The target is a bacterial RidA family protein, or possibly one domain of it, with this sequence: MAVDRLDPATLASPVMNLYSQVAIASPGSRLVAIAGQVALDARGALVGEGDLGAQAEQAFRNLRAGLEAAGGTPADLLKYTIHVVDSDPSMIGPVFEAARRAFDGELPLVPSTWLGVAALGLPEWLIEVDGLASVD

The binder is a 120-residue nanobody, and it starts from this sequence: EVQLVESGGGLVQAGGSLRLSCAASGFTDDRIVMYWYRQAPGKEREWVAAIDYNLHALYADSVKGRFTISRDNSKNTVYLQMNSLKPEDTAVYYCNVGKNKGGFLITDYWGQGTQVTVSS

Computed backbone of the complex, before any changes:
């Protein structure tokens, strides 16, 4: 187990079972920070213009790619933060479905924050995801 | 063994209502999230609504205000009340359950589906 996770009774149960309340790094692990990922492919081309679900999938695939470049697996995630332009609750389902696809159908249940923002770095970017991991 | 049994589908005229139900059994985790998905002919399966054990509910934009998800925790049964039905709601509706396994959300528990047909 690379990361221990818990939902203490002093906190509310995770809403929609889409996250965990607390994640604890393994002793002696390396802390990995992954920059905010937008829906750019490896060539820097936008994937899914105007399509939040497609952009979310690419952004989470990029988060995973950064994790793997550091020698990590999805089990090593500690936390991610989701920034969504003009957030609405109807977007939560599609974005987490896209995240689940990016992780080969198995969504890591880690601490997460969902934020609505007015804009990201460029106007065509609809979602940005950053993360932290604990890699042996 | 996990089993999901949907019922309540049928043929209805536009503007009408149907109530779907899904009985779930074989789950020991009281934190399961219950979902409705639908798949129209020639289209990908799409999420419709979800409800957690504490009755927090989420809806796809296309059904918000017309559909209401609810659940009876004593029976592990989820319901989808579908009002103001439109021909574009015609689809096979699937019940789905999300379960935490080893720190990952697993959502490969699907029912057989129930057909909803909305005539104009």
């Amino acid at each position: 187990m690379a990361v221990d996770r818990l939902d203490p009774a002093t906190l509310a149960s995770p809403v929609m079972n889409l996250y965990s309340q607390v994640a604890i790094a393994s002793p002696g692990s390396r802390l990995v920070a992954i920059a905010g990922q937008v829906a750019l492919d490896a060539r820097g081309a936008l994937v899914g213009e105007g399509d939040l679900g497609a952009q979310a999938e690419q952004a989470f695939r990029n988060l995973r790619a950064g994790l793997e470049a550091a020698g990590g697996t999805p089990a090593d995630l500690l936390k991610y933060t989701i920034h969504v332009v003009d957030s609405d609750p109807s977007m939560i389902g599609p974005v987490f479905e896209a995240a689940r696809r990016a992780f080969d159908g198995e969504l890591p249940l880690v601490p997460s924050t969902w934020l609505g923002v007015a804009a990201l770095g460029l106007p065509e970017w609809l979602i940005e995801v950053d993360g932290l991991a604990s890699v042996d | 063994e996990v089993q999901l049994v949907e019922s309540g589908g049928g043929l209805v005229q536009a503007g009408g209502s149907l109530r779907l139900s899904c009985a779930a059994s074989g789950f020991t985790d009281d934190r399961i999230v219950m979902y409705w998905y639908r798949q129209a002919p020639g289209k990908e399966r799409e999420w419709v609504a979800a409800i957690d054990y504490n009755l927090h509910a989420l809806y796809a934009d296309s059904v918000k205000g017309r559909f209401t998800i609810s659940r009876d925790n004593s029976k592990n049964t989820v319901y989808l009340q579908m009002n103001s039905l439109k021909p574009e709601d015609t689809a096979v509706y699937y019940c789905n359950v999300g379960k935490n396994k080893g720190g990952f959300l697993i959502t490969d528990y699907w029912g057989q589906g129930t057909q909803v047909t909305v005539s104009s």

Residues are numbered sequentially along each chain, with no antibody scheme. All the structures here are modelled, and every statement about binding is a prediction drawn from them, with nothing measured.

Let's look at the site, which has three parts. The first is a target loop carrying V15, M16 and N17. The binder's V33, D52 and L58 gather around that methionine, while its H56 and R31 meet the residues on either side. The second is a helical stretch, where the binder's Y37 hydrogen-bonds to target E97, its W47 lies against target P94, and its K64 forms a salt bridge with the nearby target D88. The third is the target loop from E106 to L109, which the binder's CDR3 holds through side-chain packing and backbone hydrogen bonds.

Each variant is made from the best design so far and compared with it. We begin with I to W at position 51 and F to Y at position 104, and predicted affinity falls. Position 51, in CDR2, only grazes target M16 with either side chain. In CDR3, the tyrosine keeps the phenylalanine's contacts with target E106, L107 and P108 but loses P74 and A75. Binder L105 also loses its packing and backbone bond with target L107, and binder I106 leaves target E106. We cannot tell which substitution carries the cost.

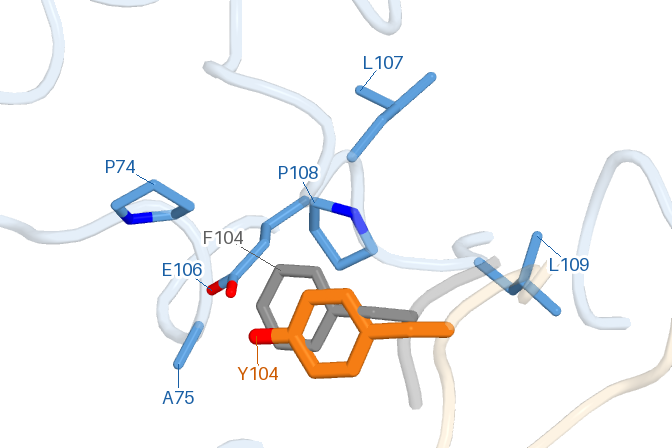
F to Y at position 104, with the old side chain gray, the new one orange, and target P74, A75 and E106 to L109 blue. These views use one predicted model apiece and draw its polar contacts as dashes; the discussion ignores those that don't recur across predictions.

Now take V to L at position 33 and Y to R at position 35, both in CDR1. Predicted affinity is about unchanged, so we keep the starting design. Leucine covers target M16 and N17 as valine does. The arginine replaces a faint contact with target M16 by a salt bridge to E97, but it also sits near target R100, so attraction and repulsion may cancel.

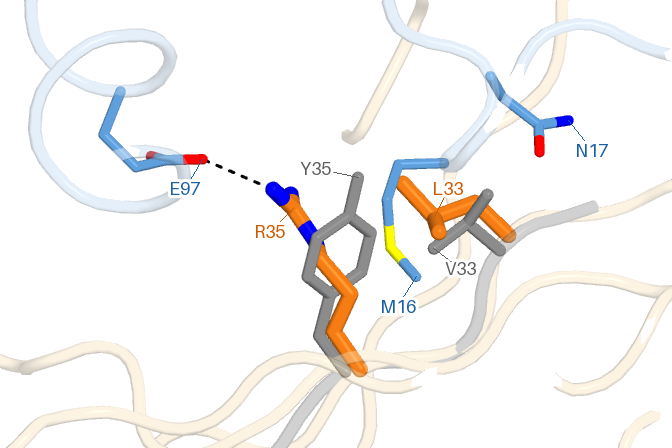
V to L at position 33 and Y to R at position 35, beside target M16, N17 and E97.

With L to F at position 58 and F to Y at position 104, the variant is roughly level by the score and is not kept. The ring at 58 adds target V15 and P89 to the existing contacts with M16 and I92. CDR3 loses the same contacts as in the first variant. Either the broader packing compensates, or those losses matter little and the earlier cost comes from the tryptophan at 51.

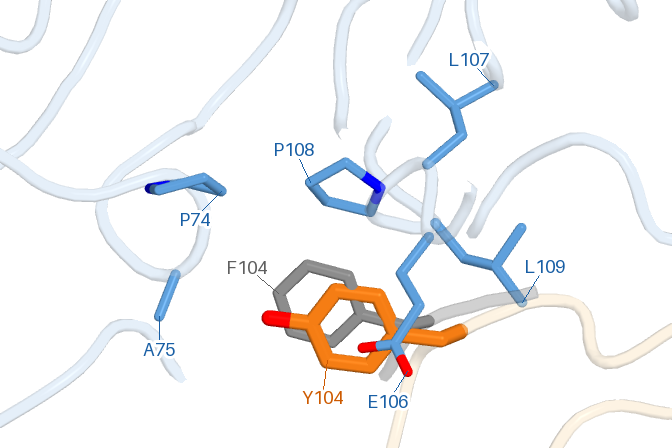
F to Y at position 104, among target P74, A75 and E106 to L109.

Next come Y to N at position 35 and L to H at position 58. This variant is predicted to bind far more weakly. The model cannot place it reliably, so we have no new contacts to read. One possibility is that polar histidine is a poor substitute for leucine against the hydrophobic M16 and I92 of the target.

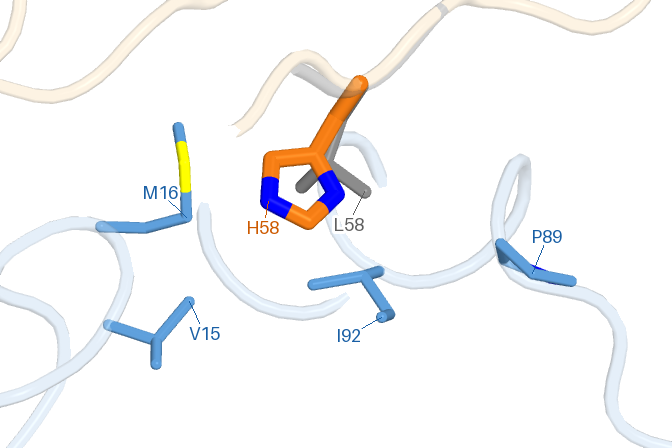
L to H at position 58, laid onto the earlier design's pose, with target V15, M16, P89 and I92.

Moving to CDR3, we have G to R at position 102 and L to I at position 105, a pair that is inferior by the score. Position 102 makes no lasting contact either way. The isoleucine keeps target L109 and reaches N17, but loses both the packing and the backbone hydrogen bond with L107. Branching closer to the backbone may change how this segment sits.

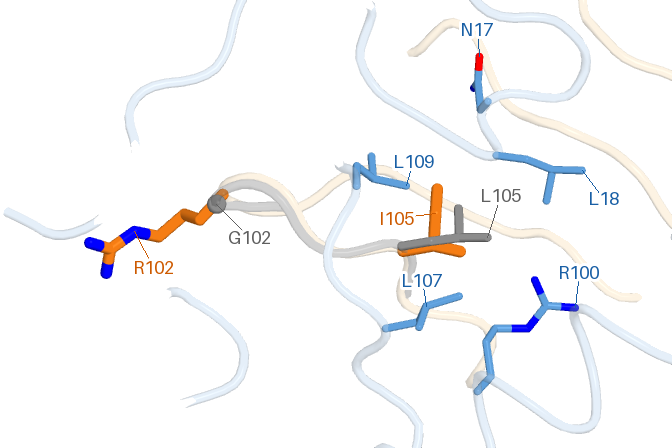
L to I at position 105 and G to R at position 102, with target N17, L107 and L109.

What about G to V at position 103 and L to Y at position 105? Predicted affinity falls steeply, and no dependable binding geometry emerges. Both original residues make backbone hydrogen bonds, to target L109 and L107 respectively. The new side chains may disturb that pairing, though we cannot separate their effects.

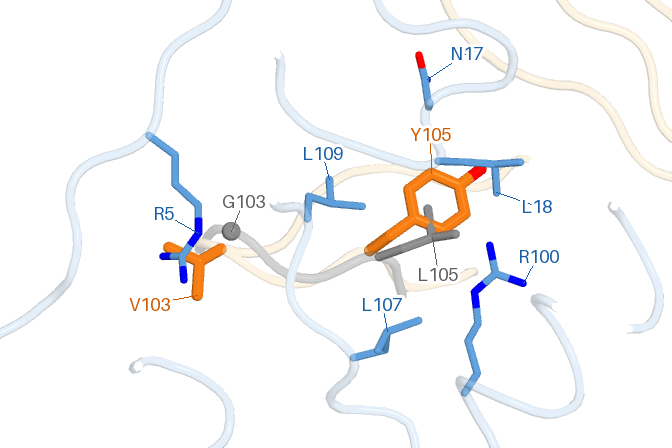
L to Y at position 105 and G to V at position 103, with target R5, N17, L107 and L109.

In CDR2, N to D at position 54 comes with A to T at position 57. Predicted affinity rises, and this becomes the best design so far, with both substitutions carried forward. The aspartate only brushes target S13, as the asparagine does, and the threonine gains a marginal contact with target M16. These contacts do not explain the gain.

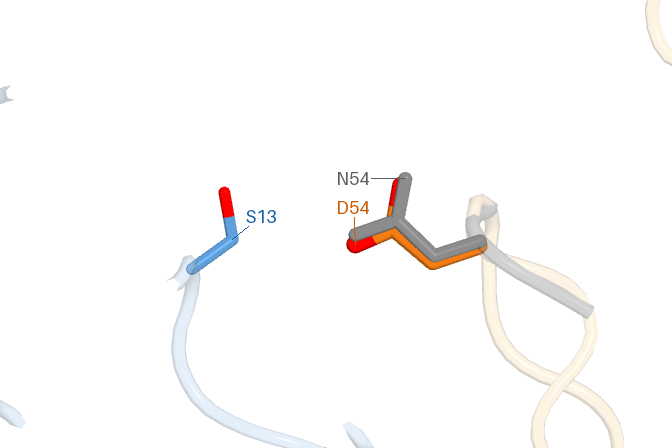
N to D at position 54, beside target S13.

On that background, R to Y at position 31 and I to M at position 51 give a variant predicted to bind more weakly. In the best design so far, binder R31 hydrogen-bonds to target S13 and has a backbone hydrogen bond with N17. Tyrosine simply rests against that asparagine. Position 51 stays at the fringe of target M16, so the lost hydrogen bonds are the more visible explanation.

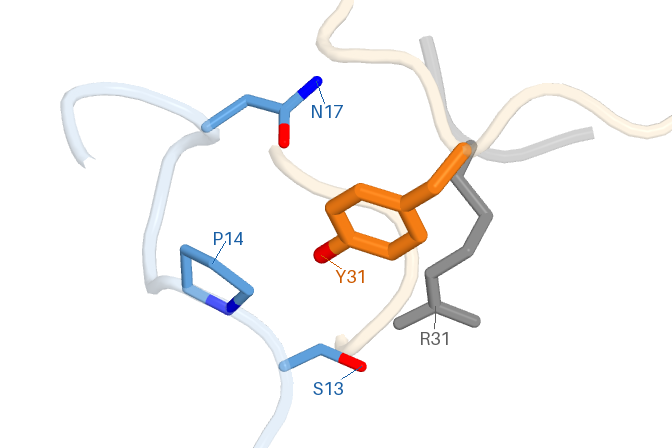
R to Y at position 31, with target S13, P14 and N17.

Consider D to N at position 52 and L to Y at position 58. The result is far inferior by the score, and its placement is uncertain. Binder D52 normally lies against target M16 and hydrogen-bonds to its backbone, a job a neutral amide may do less well. Position 58 has already accommodated phenylalanine, so any cost there would more likely come from the hydroxyl than the ring.

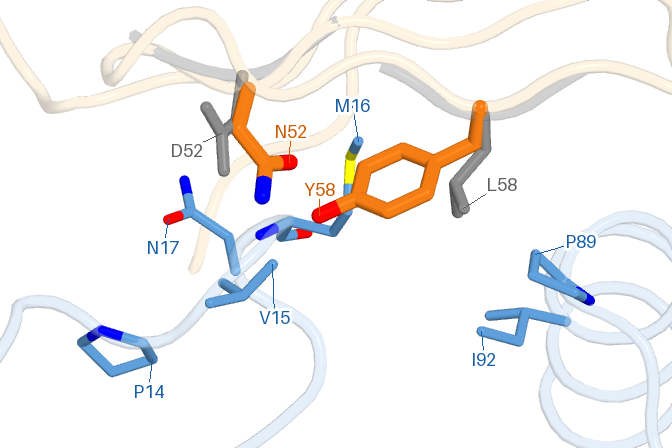
L to Y at position 58 and D to N at position 52, overlaid on the earlier pose, with target P14 to N17, P89 and I92.

When we combine V to H at position 33 with D to M at position 52, predicted affinity drops sharply. Again the model offers no trustworthy complex. Both original residues touch target M16. Methionine cannot reproduce the aspartate's hydrogen bonding, and histidine brings bulk and polarity where valine is compact and hydrophobic, so either could upset the fit.

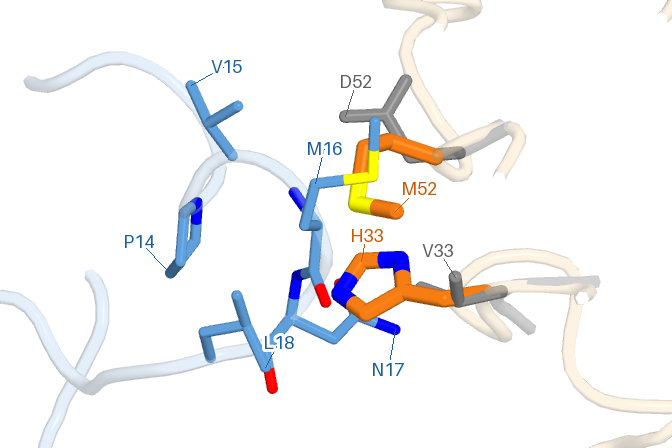
V to H at position 33 and D to M at position 52, overlaid on the earlier pose, with target P14 to L18.

The next variant has A to F at position 50 and F to W at position 104. It is predicted to bind much more weakly, with no settled orientation. The alanine sits just beside target M16, and the original phenylalanine lies between target P74 and A75 and the loop around L107. Both substitutions add bulk, so crowding is a plausible cause.

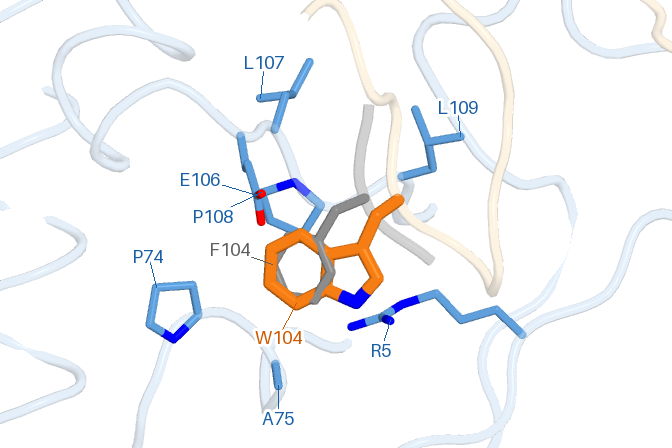
F to W at position 104, with target R5, P74, A75 and E106 to L109.

Now try G to D at position 102 and G to F at position 103. This variant is superior by the score and becomes the best design so far. The phenylalanine keeps the backbone hydrogen bond to target L109, and its ring reaches new surface on target R5, L6 and S20, although binder F104 loses target A75. The aspartate finds no stable partner. The added packing is the likelier source of the gain, but the two substitutions are tested only together, and both go forward.

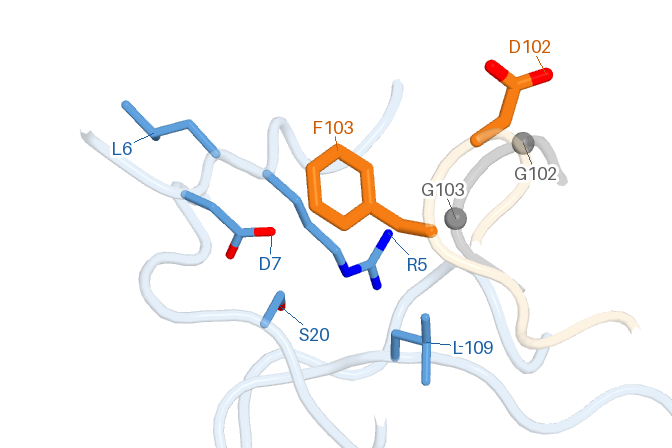
G to F at position 103 and G to D at position 102, with target R5, L6, D7, S20 and L109.

With K to V at position 99 and F to H at position 104, predicted affinity rises, and both join the best design so far. Neither residue at 99 holds a contact, and the histidine only skims target G105 to L109. Binder L105 and I106 let go of target L107 and E106. Meanwhile, binder A50 closes on target M16, and binder F103 extends to target D7. The nanobody may be settling differently, but with so much contact lost, the reason for the gain is unclear.

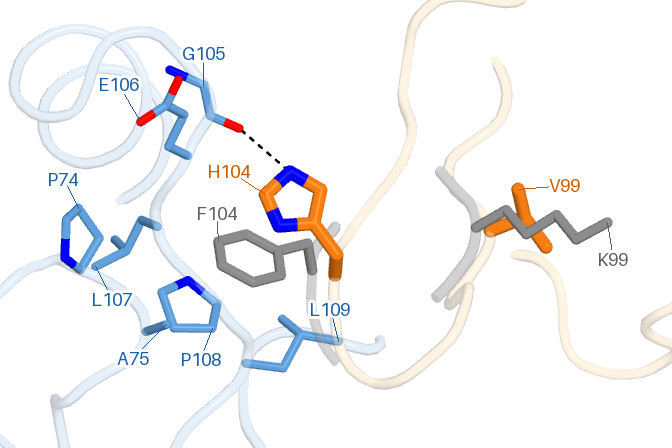
F to H at position 104 and K to V at position 99, with target P74, A75 and G105 to L109.

Then we have V to I at position 33 and F to L at position 103, a combination far inferior by the score. Isoleucine retains target M16 and N17, though binder A50 loses its packing on that methionine. Leucine keeps the backbone bond to target L109 but gives up R5, L6, D7 and S20. New CDR3 contacts with target N17 and L107 apparently do not compensate. Losing the ring probably matters, and the extra bulk at 33 may contribute too.

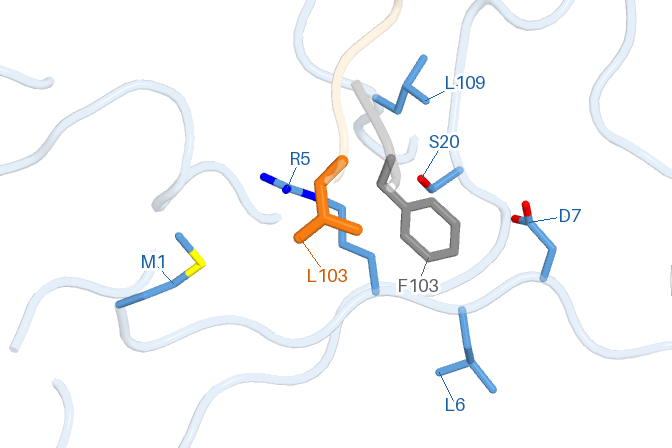
F to L at position 103, with target R5, L6, D7, S20 and L109.

Take F to G at position 103 with H to R at position 104. The variant is predicted to bind more weakly and is set aside. Arginine lies against target E106 and forms a salt bridge with it, while glycine keeps only the backbone bond to target L109. The new charge pair seems insufficient to replace the ring's packing.

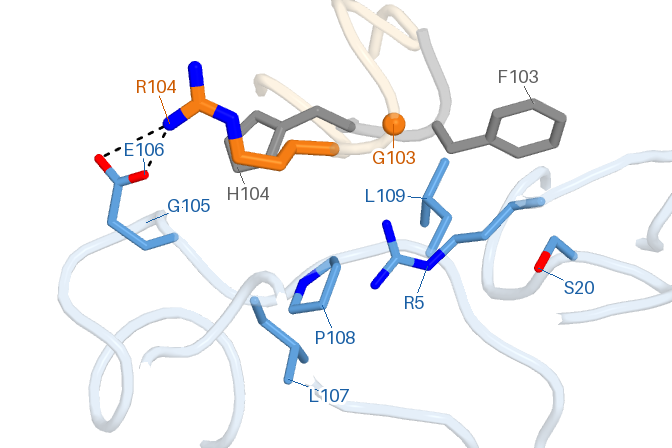
F to G at position 103 and H to R at position 104, with target R5, S20 and G105 to L109.

The best design overall therefore carries D54, T57, V99, D102, F103 and H104. It is predicted to bind far more tightly than the start, and its interface is modelled with confidence. Here is its sequence: EVQLVESGGGLVQAGGSLRLSCAASGFTDDRIVMYWYRQAPGKEREWVAAIDYDLHTLYADSVKGRFTISRDNSKNTVYLQMNSLKPEDTAVYYCNVGVNKDFHLITDYWGQGTQVTVSS

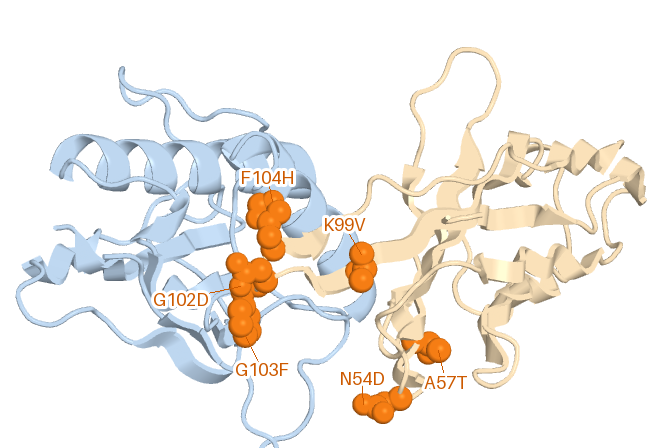
The whole final complex, with the target pale blue, the binder pale orange, and side chains that differ from the start as orange spheres.

So what does this target want? Around its loop from S13 to N17, the predictions favor a close fit supported by hydrogen bonds. On the binder, that means arginine at 31, aspartate at 52, a small residue at 50, valine or leucine at 33, and leucine or phenylalanine at 58. Along the helical stretch, binder Y37, W47 and K64 supply a hydrogen bond, aromatic packing and a salt bridge, though no variant tests them.

In CDR3, the predictions favor phenylalanine at 103, pairing its backbone with target L109 while its ring covers target R5, L6, D7 and S20. Close packing at binder position 104 appears dispensable. They disfavor variants that remove the ring at 103, replace binder R31, D52 or L105, put polar rings at 33 or 58, or add bulky aromatics at 50 or 51 or tryptophan at 104. Because the substitutions all come in pairs, each of these preferences remains an inference.